Side-chain changes in a minibinder against an HxlR-type protein

The target was an HxlR-type helix-turn-helix protein from Actinomycetes. Its binding site consisted of a helical surface bordered by strands and loops.

Target sequence: MTTARTYGDPCAAARALDLVGERWALMIVRDLLFGPKRYSDLQAGLPNASPTVLSQRLRDLEEGGVIRRRKLGPPARAWVYELTEWGRDLEPILVHLGRWGRRSPAKEPAKPLGTDSLMLALKSHVEPARLGDLDATFLVDVDGDVFTLRASGGELAIRRGEPDRWDAALRAGPAVLMGLVIDGTPPGEFGERLEVTGDRRTLQRLLDALAAG

Starting binder, 92 residues: STEKFKLKVTKEIYEKFKKEFPKHYNKMIELNPKELDKLYGLLWKAMEESEDDELSENIEKAINFLLKGIKKGKKIYFKVGEGGKLEFETRD

Predicted structure:
């Protein structure tokens, strides 16, 4: 903490930036929003962060109470990082930061969107009123990266991992999902690139809520 | 002042570091920034791949030792030592 960049400013926003304002810090938080990850998984999602810098950020975030480490039991037997309860409070902030950033006049990089970023974008396009009384669980498989989406009470919760039960499932690549969510492209236009199983009407209600947002 | 840390590792890990750091075999030499990043990456990989909890924890202690020195602006020295040990020093 004391070797990290600080503003020396008592403003609460400045104090927050002392903790999460370093390069890569909020990107680590973003990549942990939907479940714990190993160090190697975090490194793979942030290839331009050197191992030394990534290690420094993880220690600083852990000391600051934003993330914690946990040892998985057998068979995995691996150290993982996860957000603390306080760390999870950064999720709506990242959603709003993303909304602001989408208005940037800068040219969009020609790189595919990571699946954690895609799920964050999906959450940011949800409008509670458009979800209405939808009460359903969805399996969303993005090229083998599987997420559980739970719509209830006008909210959408997302976690990595397969649900025990689901009302509808969607399997697609990232480009197809972006087309559905951001561009509002009708599902029929994707052909076999989009696989839908289960309650198609319920899935369409979710897609209508996301595409409108 | 000089702080020291010795890490006992498996033969497989020791030979990997010996191969990747030939100039540091039995010589305590300062790591430049690129060498330090390489060392960190190899230590993290060894920690994650180890099925031995005690070894994994000791590798983590070595990582934390080095990070503390880096935060203090110290120079980092490394040696692929004898007896299956990786040796680290932080110096002013």
């Amino acid at each position: 903490m004391t070797t990290a960049r600080t503003y020396g400013d008592p403003c609460a926003a400045a104090r927050a930036l002392d903790l999460v304002g370093e390069r890569w810090a909020l990107m680590i938080v973003r990549d942990l929003l939907f479940g714990p990850k190993r160090y190697s998984d975090l490194q793979a999602g942030l290839p331009n962060a050197s191992p030394t810098v990534l290690s420094q950020r993880l220690r600083d975030l852990e000391e600051g109470g934003v993330i914690r480490r946990r040892k998985l039991g057998p068979p995995a037997r691996a150290w993982v990082y996860e957000l603390t309860e306080w760390g999870r409070d950064l999720e709506p902030i990242l959603v709003h930061l993303g909304r602001w950033g989408r208005r940037s006049p800068a040219k969009e990089p020609a790189k595919p969107l990571g699946t954690d970023s895609l799920m964050l974008a999906l959450k940011s396009h949800v409008e509670p009123a458009r979800l209405g009384d939808l009460d359903a669980t969805f399996l969303v498989d993005v090229d083998g990266d599987v997420f559980t989406l739970r719509a209830s009470g006008g909210e959408l919760a997302i976690r990595r991992g397969e649900p025990d039960r689901w009302d509808a499932a969607l399997r697609a690549g990232p480009a197809v999902l972006m087309g559905l969510v951001i561009d509002g492209t009708p599902p029929g236009e994707f052909g076999e690139r989009l696989e839908v199983t289960g309650d198609r009407r319920t899935l369409q209600r979710l897609l209508d809520a996301l595409a409108a947002g | 002042s000089t702080e020291k840390f010795k890490l006992k590792v498996t033969k497989e890990i020791y030979e990997k570091f010996k191969k990747e750091f030939p100039k540091h075999y039995n010589k305590m030499i300062e790591l430049n920034p690129k060498e330090l990043d390489k060392l960190y990456g190899l230590l993290w990989k060894a920690m994650e791949e180890s099925e031995d909890d005690e070894l994994s924890e000791n590798i983590e202690k070595a990582i934390n030792f080095l990070l503390k020195g880096i935060k203090k602006g110290k120079k980092i020295y490394f040696k692929v030592g004898e007896g299956g040990k990786l040796e680290f020093e932080t110096r002013d």

The binder's second helix faced target Y39, S40, P51 and T52, while its third ran past target Q56, R59 and R69. All structures and binding effects described here were computed predictions, presumably reasonable but not measured. Each trial mutated the best design so far, called the parent, which was replaced only when a variant improved on it.

In trial 1, the predicted verdict on E48→Q with L67→E was reduced binding. Binder E48 had hydrogen-bonded to target Y39 and S40, and binder L67 had rested against target S55, Q56 and R59. The variant could not be placed reliably on the target, so its contacts offered no explanation.

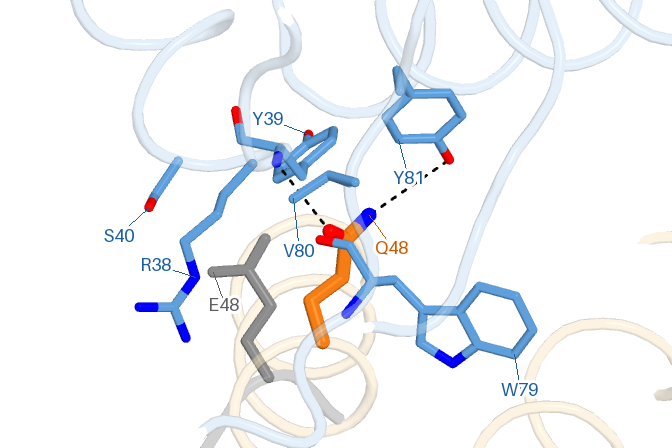
E48→Q near target R38, Y39 and S40, with the old side chain gray, the new one orange and target residues blue. In every panel, a dashed line is a polar contact in that particular model; some don't hold up in repeat predictions, and the text doesn't count them.

Carrying D37→L and N64→S in trial 2, the binder formed a weaker predicted interaction than the parent. Binder D37 had hydrogen-bonded to target T52, and binder N64 to target R59. A leucine side chain cannot make such bonds, a plausible cost, but no dependable structure emerged to test this idea.

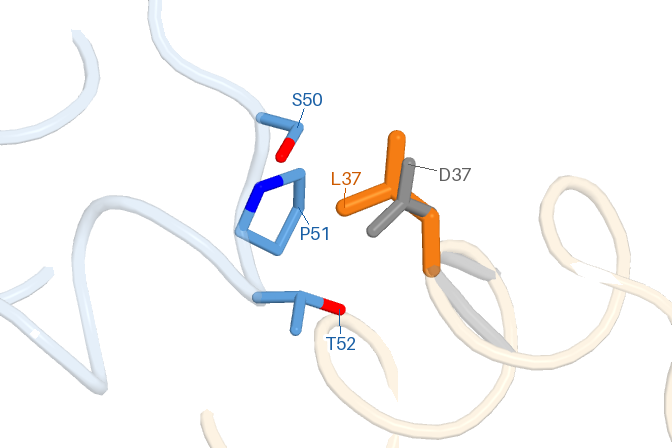
D37→L, with the variant laid onto the parent's pose, beside target S50, P51 and T52.

When Y40→F and I63→S were made in trial 3, predicted binding rose sharply. Binder F40 covered target P51, T52 and S55 just as tyrosine had, and neither residue at binder position 63 made a lasting contact. Binder D37 gained a hydrogen bond to target S50. Removing the tyrosine hydroxyl may have eased burial of the ring, although the two mutations were not separated. Both were carried forward.

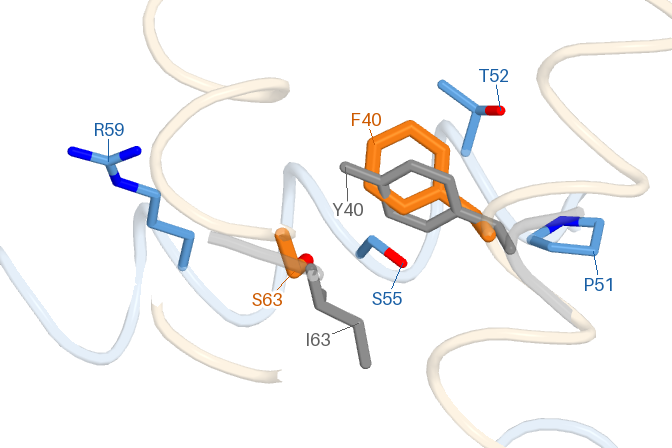
Y40→F and I63→S with target P51, T52, S55 and R59.

For G41→A with N64→D in trial 4, the computed verdict was improved binding. The new methyl group at binder position 41 settled against target P51, which glycine had hardly reached. Binder D64 turned a simple contact with target R59 into a salt bridge, despite lying near the negative target E63. Either gain could have been responsible, and this variant became the parent.

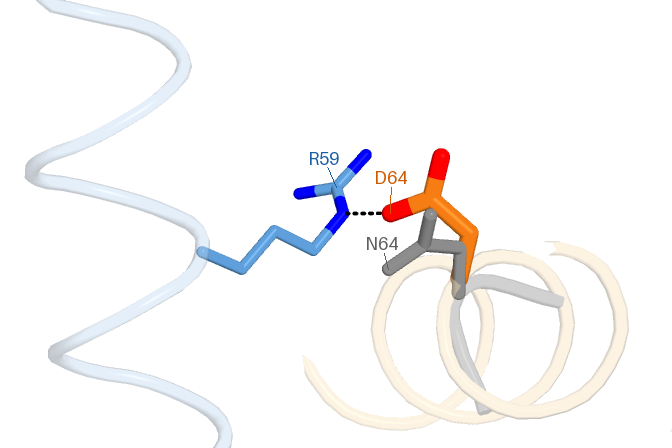
N64→D beside target R59.

With W44→R and K68→Y in trial 5, the modelled interaction was weaker than the parent's. Binder W44 had lain against target Y39, S55 and Y81. Arginine hydrogen-bonded to the latter two but packed only against Y39, suggesting that polar bonds replaced the broad ring poorly. Binder Y68 meanwhile touched target M1, whereas the lysine had lain on target R59.

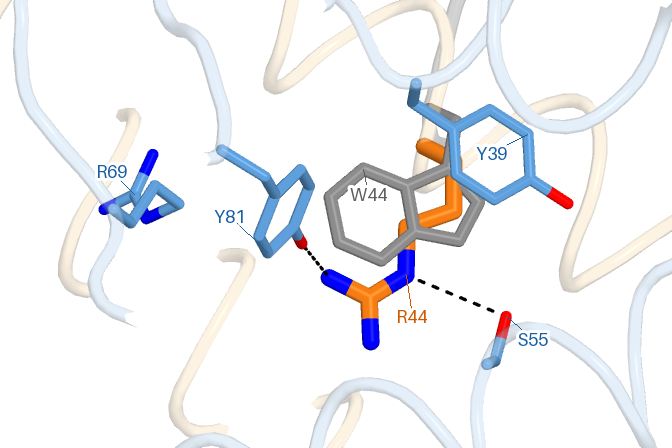
W44→R among target Y39, S55, R69 and Y81.

Making L67→F and I70→W in trial 6 sent predicted binding steeply down. Binder L67 had already fitted against target S55, Q56 and R59, while binder I70 only grazed the surface. Two larger rings may have crowded the interface, but the variant's position was too uncertain to tell.

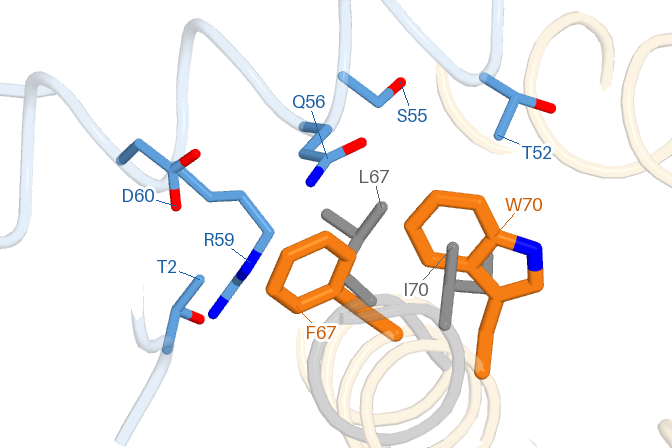
L67→F and I70→W near target T52, S55, Q56 and R59.

The prediction for F40→T with M47→E in trial 7 was greatly reduced binding. Binder T40 gained a hydrogen bond to target T52 but lost contact with target S55. Binder E47 formed a salt bridge with target R69 in place of methionine's packing against target R69 and W79. The new polar contacts apparently did not repay the loss of nonpolar surface.

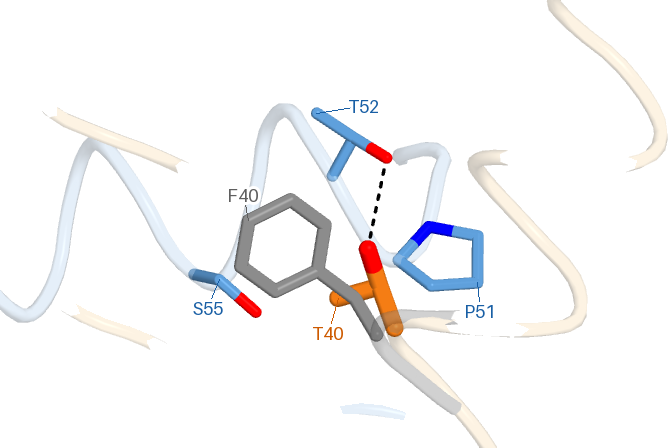
F40→T beside target P51, T52 and S55.

Bearing L67→N alone in trial 8, the binder was predicted to hold the target less tightly than the parent did. Asparagine still touched target S55, Q56 and R59, and added hydrogen bonds to the first two. Leucine probably suited this patch because even polar residues offer carbon atoms to pack against, whereas an amide must give up bonds to water on entering an interface.

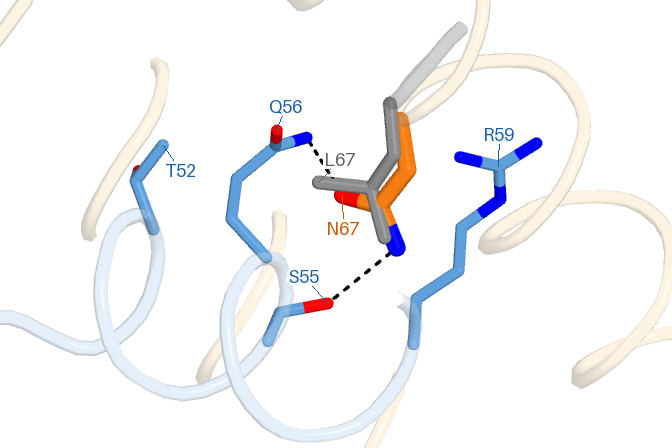
L67→N with target T52, S55, Q56 and R59.

When E48→N was made in trial 9, expected binding fell sharply. Binder E48 had hydrogen-bonded to the backbone of target Y39 and S40 and to the S40 side chain, while asparagine only brushed the area. Exposed backbone NH groups near the start of a helix welcome a carboxylate, and the shorter, neutral amide presumably lacked the reach and charge to use them.

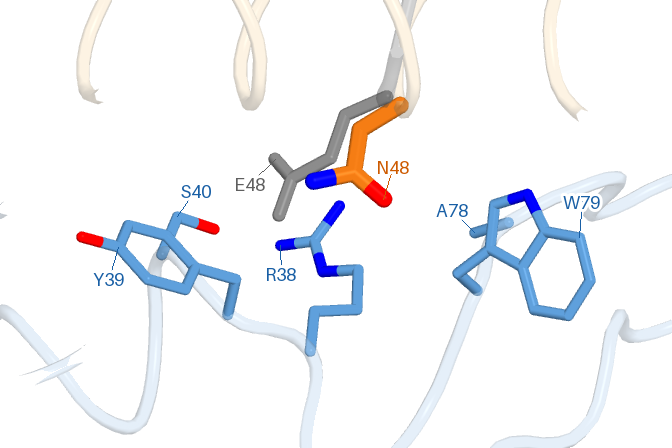
E48→N near target R38, Y39, S40 and W79.

In trial 10, the modelled verdict on F40→I with W44→Q was reduced binding. Of the contacts made by the two rings, binder I40 kept only target P51 and binder Q44 only target Y39. Binder E48 gained a salt bridge to target R38, but the thinner packing seems to have outweighed it.

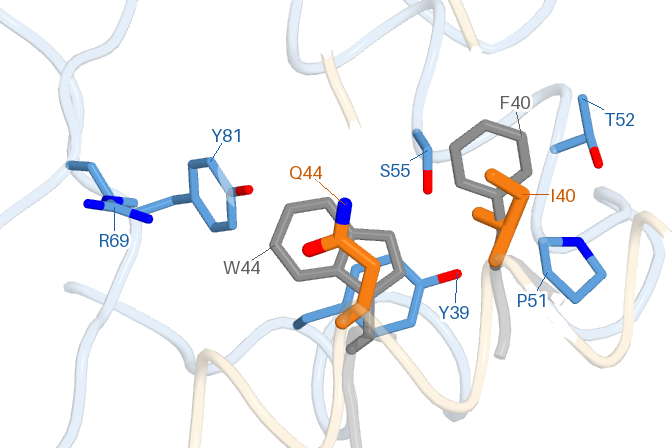
W44→Q and F40→I with target Y39, P51, T52, S55 and Y81.

Carrying E48→P and D64→A in trial 11, the binder had a far weaker computed interaction than the parent. Proline lost the hydrogen bonds to target Y39 and S40, and alanine lost the salt bridge to target R59. Proline may also have distorted the binder's second helix, since it has no backbone NH to donate.

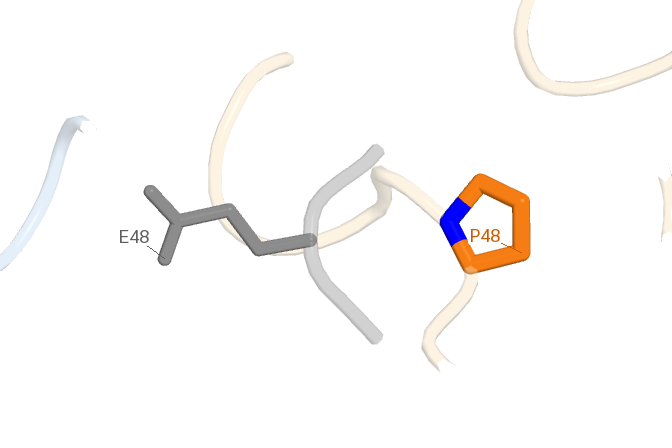
E48→P, with the parent binder laid onto the variant's pose.

With W44→Y and M47→Y in trial 12, predicted binding went down. Binder Y44 still met target Y39 and S55 but lost tryptophan's contact with target Y81 and its hydrogen bond to S55. Binder Y47 retained target W79 and lost target R69. Aromatic character alone seemed insufficient to reproduce the parent's fit.

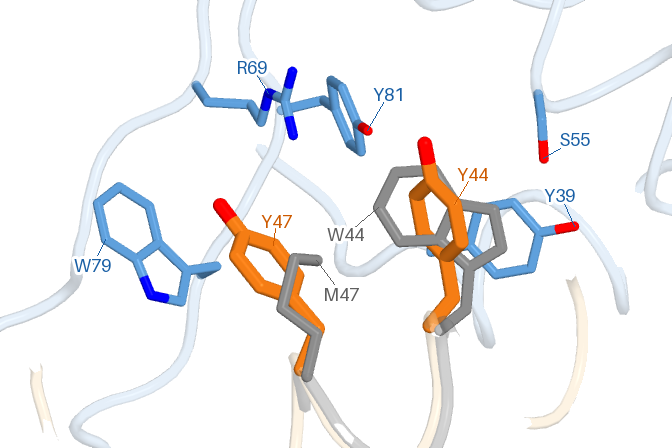
W44→Y and M47→Y among target Y39, S55, R69, W79 and Y81.

The computed verdict on E48→R with I70→M in trial 13 was much poorer binding. Binder M70 made firmer contact with target Q56, but binder R48 merely skimmed target S40, with none of glutamate's hydrogen bonds. Given trial 9, losing those bonds was the likelier cause.

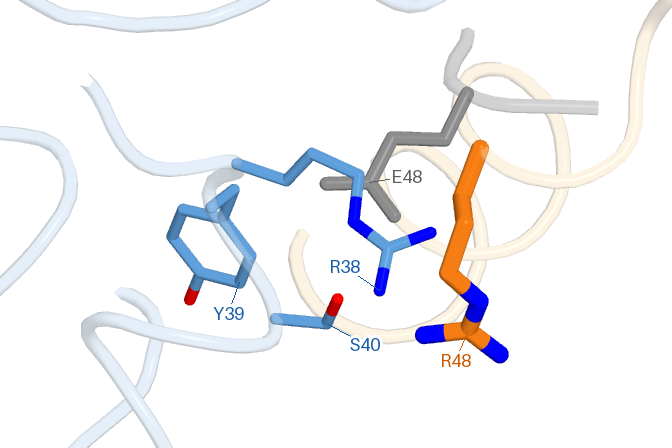
E48→R beside target R38, Y39 and S40.

Bearing D37→W and F40→V in trial 14, the binder was expected to bind far more weakly than the parent. Binder D37 had hydrogen-bonded to target S50 and T52, next to the patch covered by binder F40. The variant had no trustworthy placement, so any role for lost bonds or misplaced bulk remained conjecture.

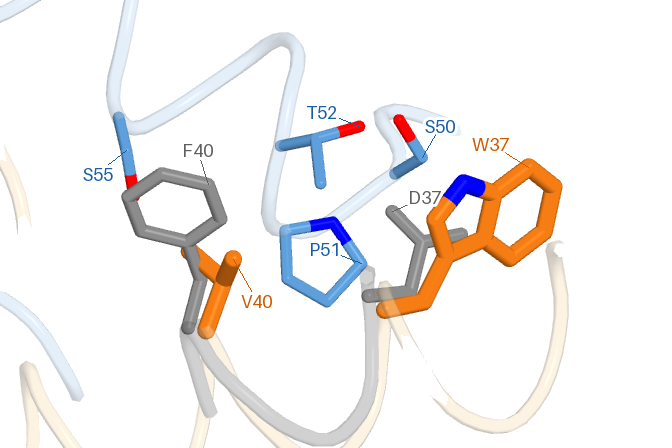
D37→W and F40→V with target S50, P51, T52 and S55.

When E60→F was made in trial 15, predicted binding went up. Binder E60 had formed a salt bridge with target R69 but also sat near the like charge of target E62. Phenylalanine lay against both target R69 and W79. Added packing and relief of repulsion probably outweighed the lost salt bridge, and this variant became the parent.

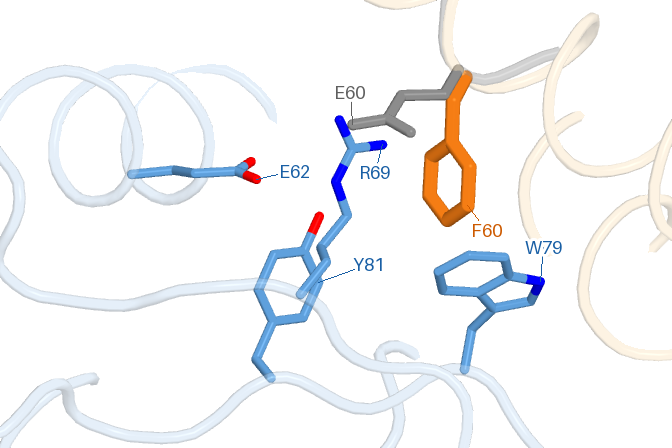
E60→F among target E62, R69, W79 and Y81.

For E48→F with K71→R in trial 16, the predicted verdict was greatly reduced binding. The binder shifted, and its F48 touched target Y39, R69 and W79 through Y81, but the hydrogen bonds to target Y39 and S40 disappeared. Binder R71 kept the salt bridge to target D60 and lost that to target E63, while binder M47 and F60 both left target W79. The new packing apparently came at the expense of a better arrangement.

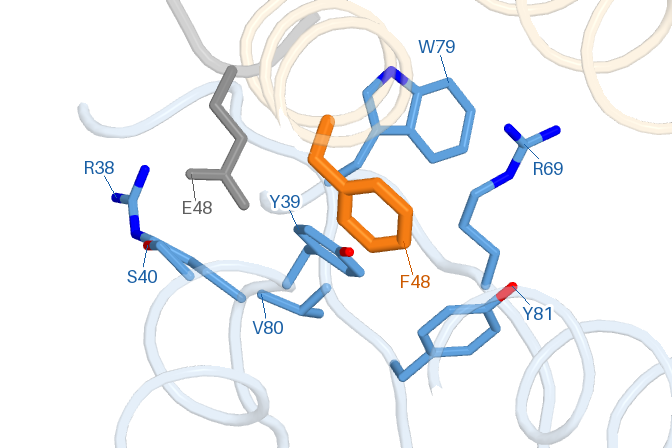
E48→F near target Y39, S40, R69, W79 and Y81.

The best design was therefore that of trial 15, combining Y40→F, G41→A, E60→F, I63→S and N64→D. Its interface was modelled with confidence, and its predicted binding was far better than that of the starting design.

Final sequence: STEKFKLKVTKEIYEKFKKEFPKHYNKMIELNPKELDKLFALLWKAMEESEDDELSENIFKASDFLLKGIKKGKKIYFKVGEGGKLEFETRD

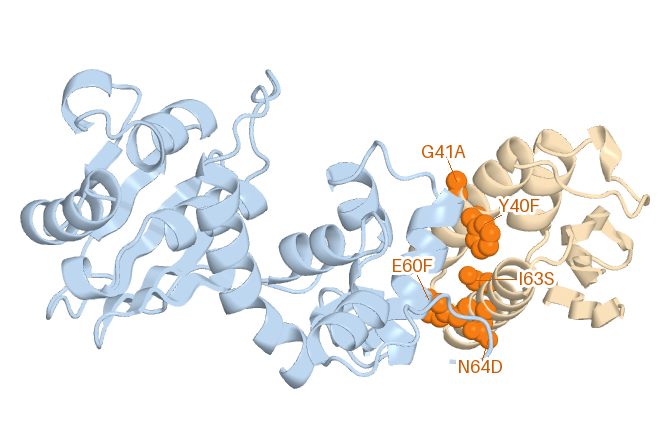
The final complex, with the target pale blue, the binder pale orange and side chains that differ from the start as orange spheres.

On the binder's second helix, the predictions favored two acidic anchors flanking an aromatic center. Binder D37 bonded to target S50 and T52, and binder E48 to target Y39 and S40. Between them, binder F40 and a small A41 covered target P51, while binder W44 spanned target Y39 and Y81. On the third helix, they favored binder F60 against target R69 and W79, binder D64 opposite target R59, and binder L67 on target S55, Q56 and R59. Binder K71 paired with target D60 and E63.

The preferences at binder positions 48, 60 and 67 were the clearest, because single mutations tested them, whereas the others rested on pairs. The predictions argued against replacing binder E48 or D37, shrinking or removing the rings of binder F40 and W44, and putting a polar group at binder position 67. A new hydrogen bond or salt bridge was generally a poor trade when it displaced well-fitted nonpolar packing.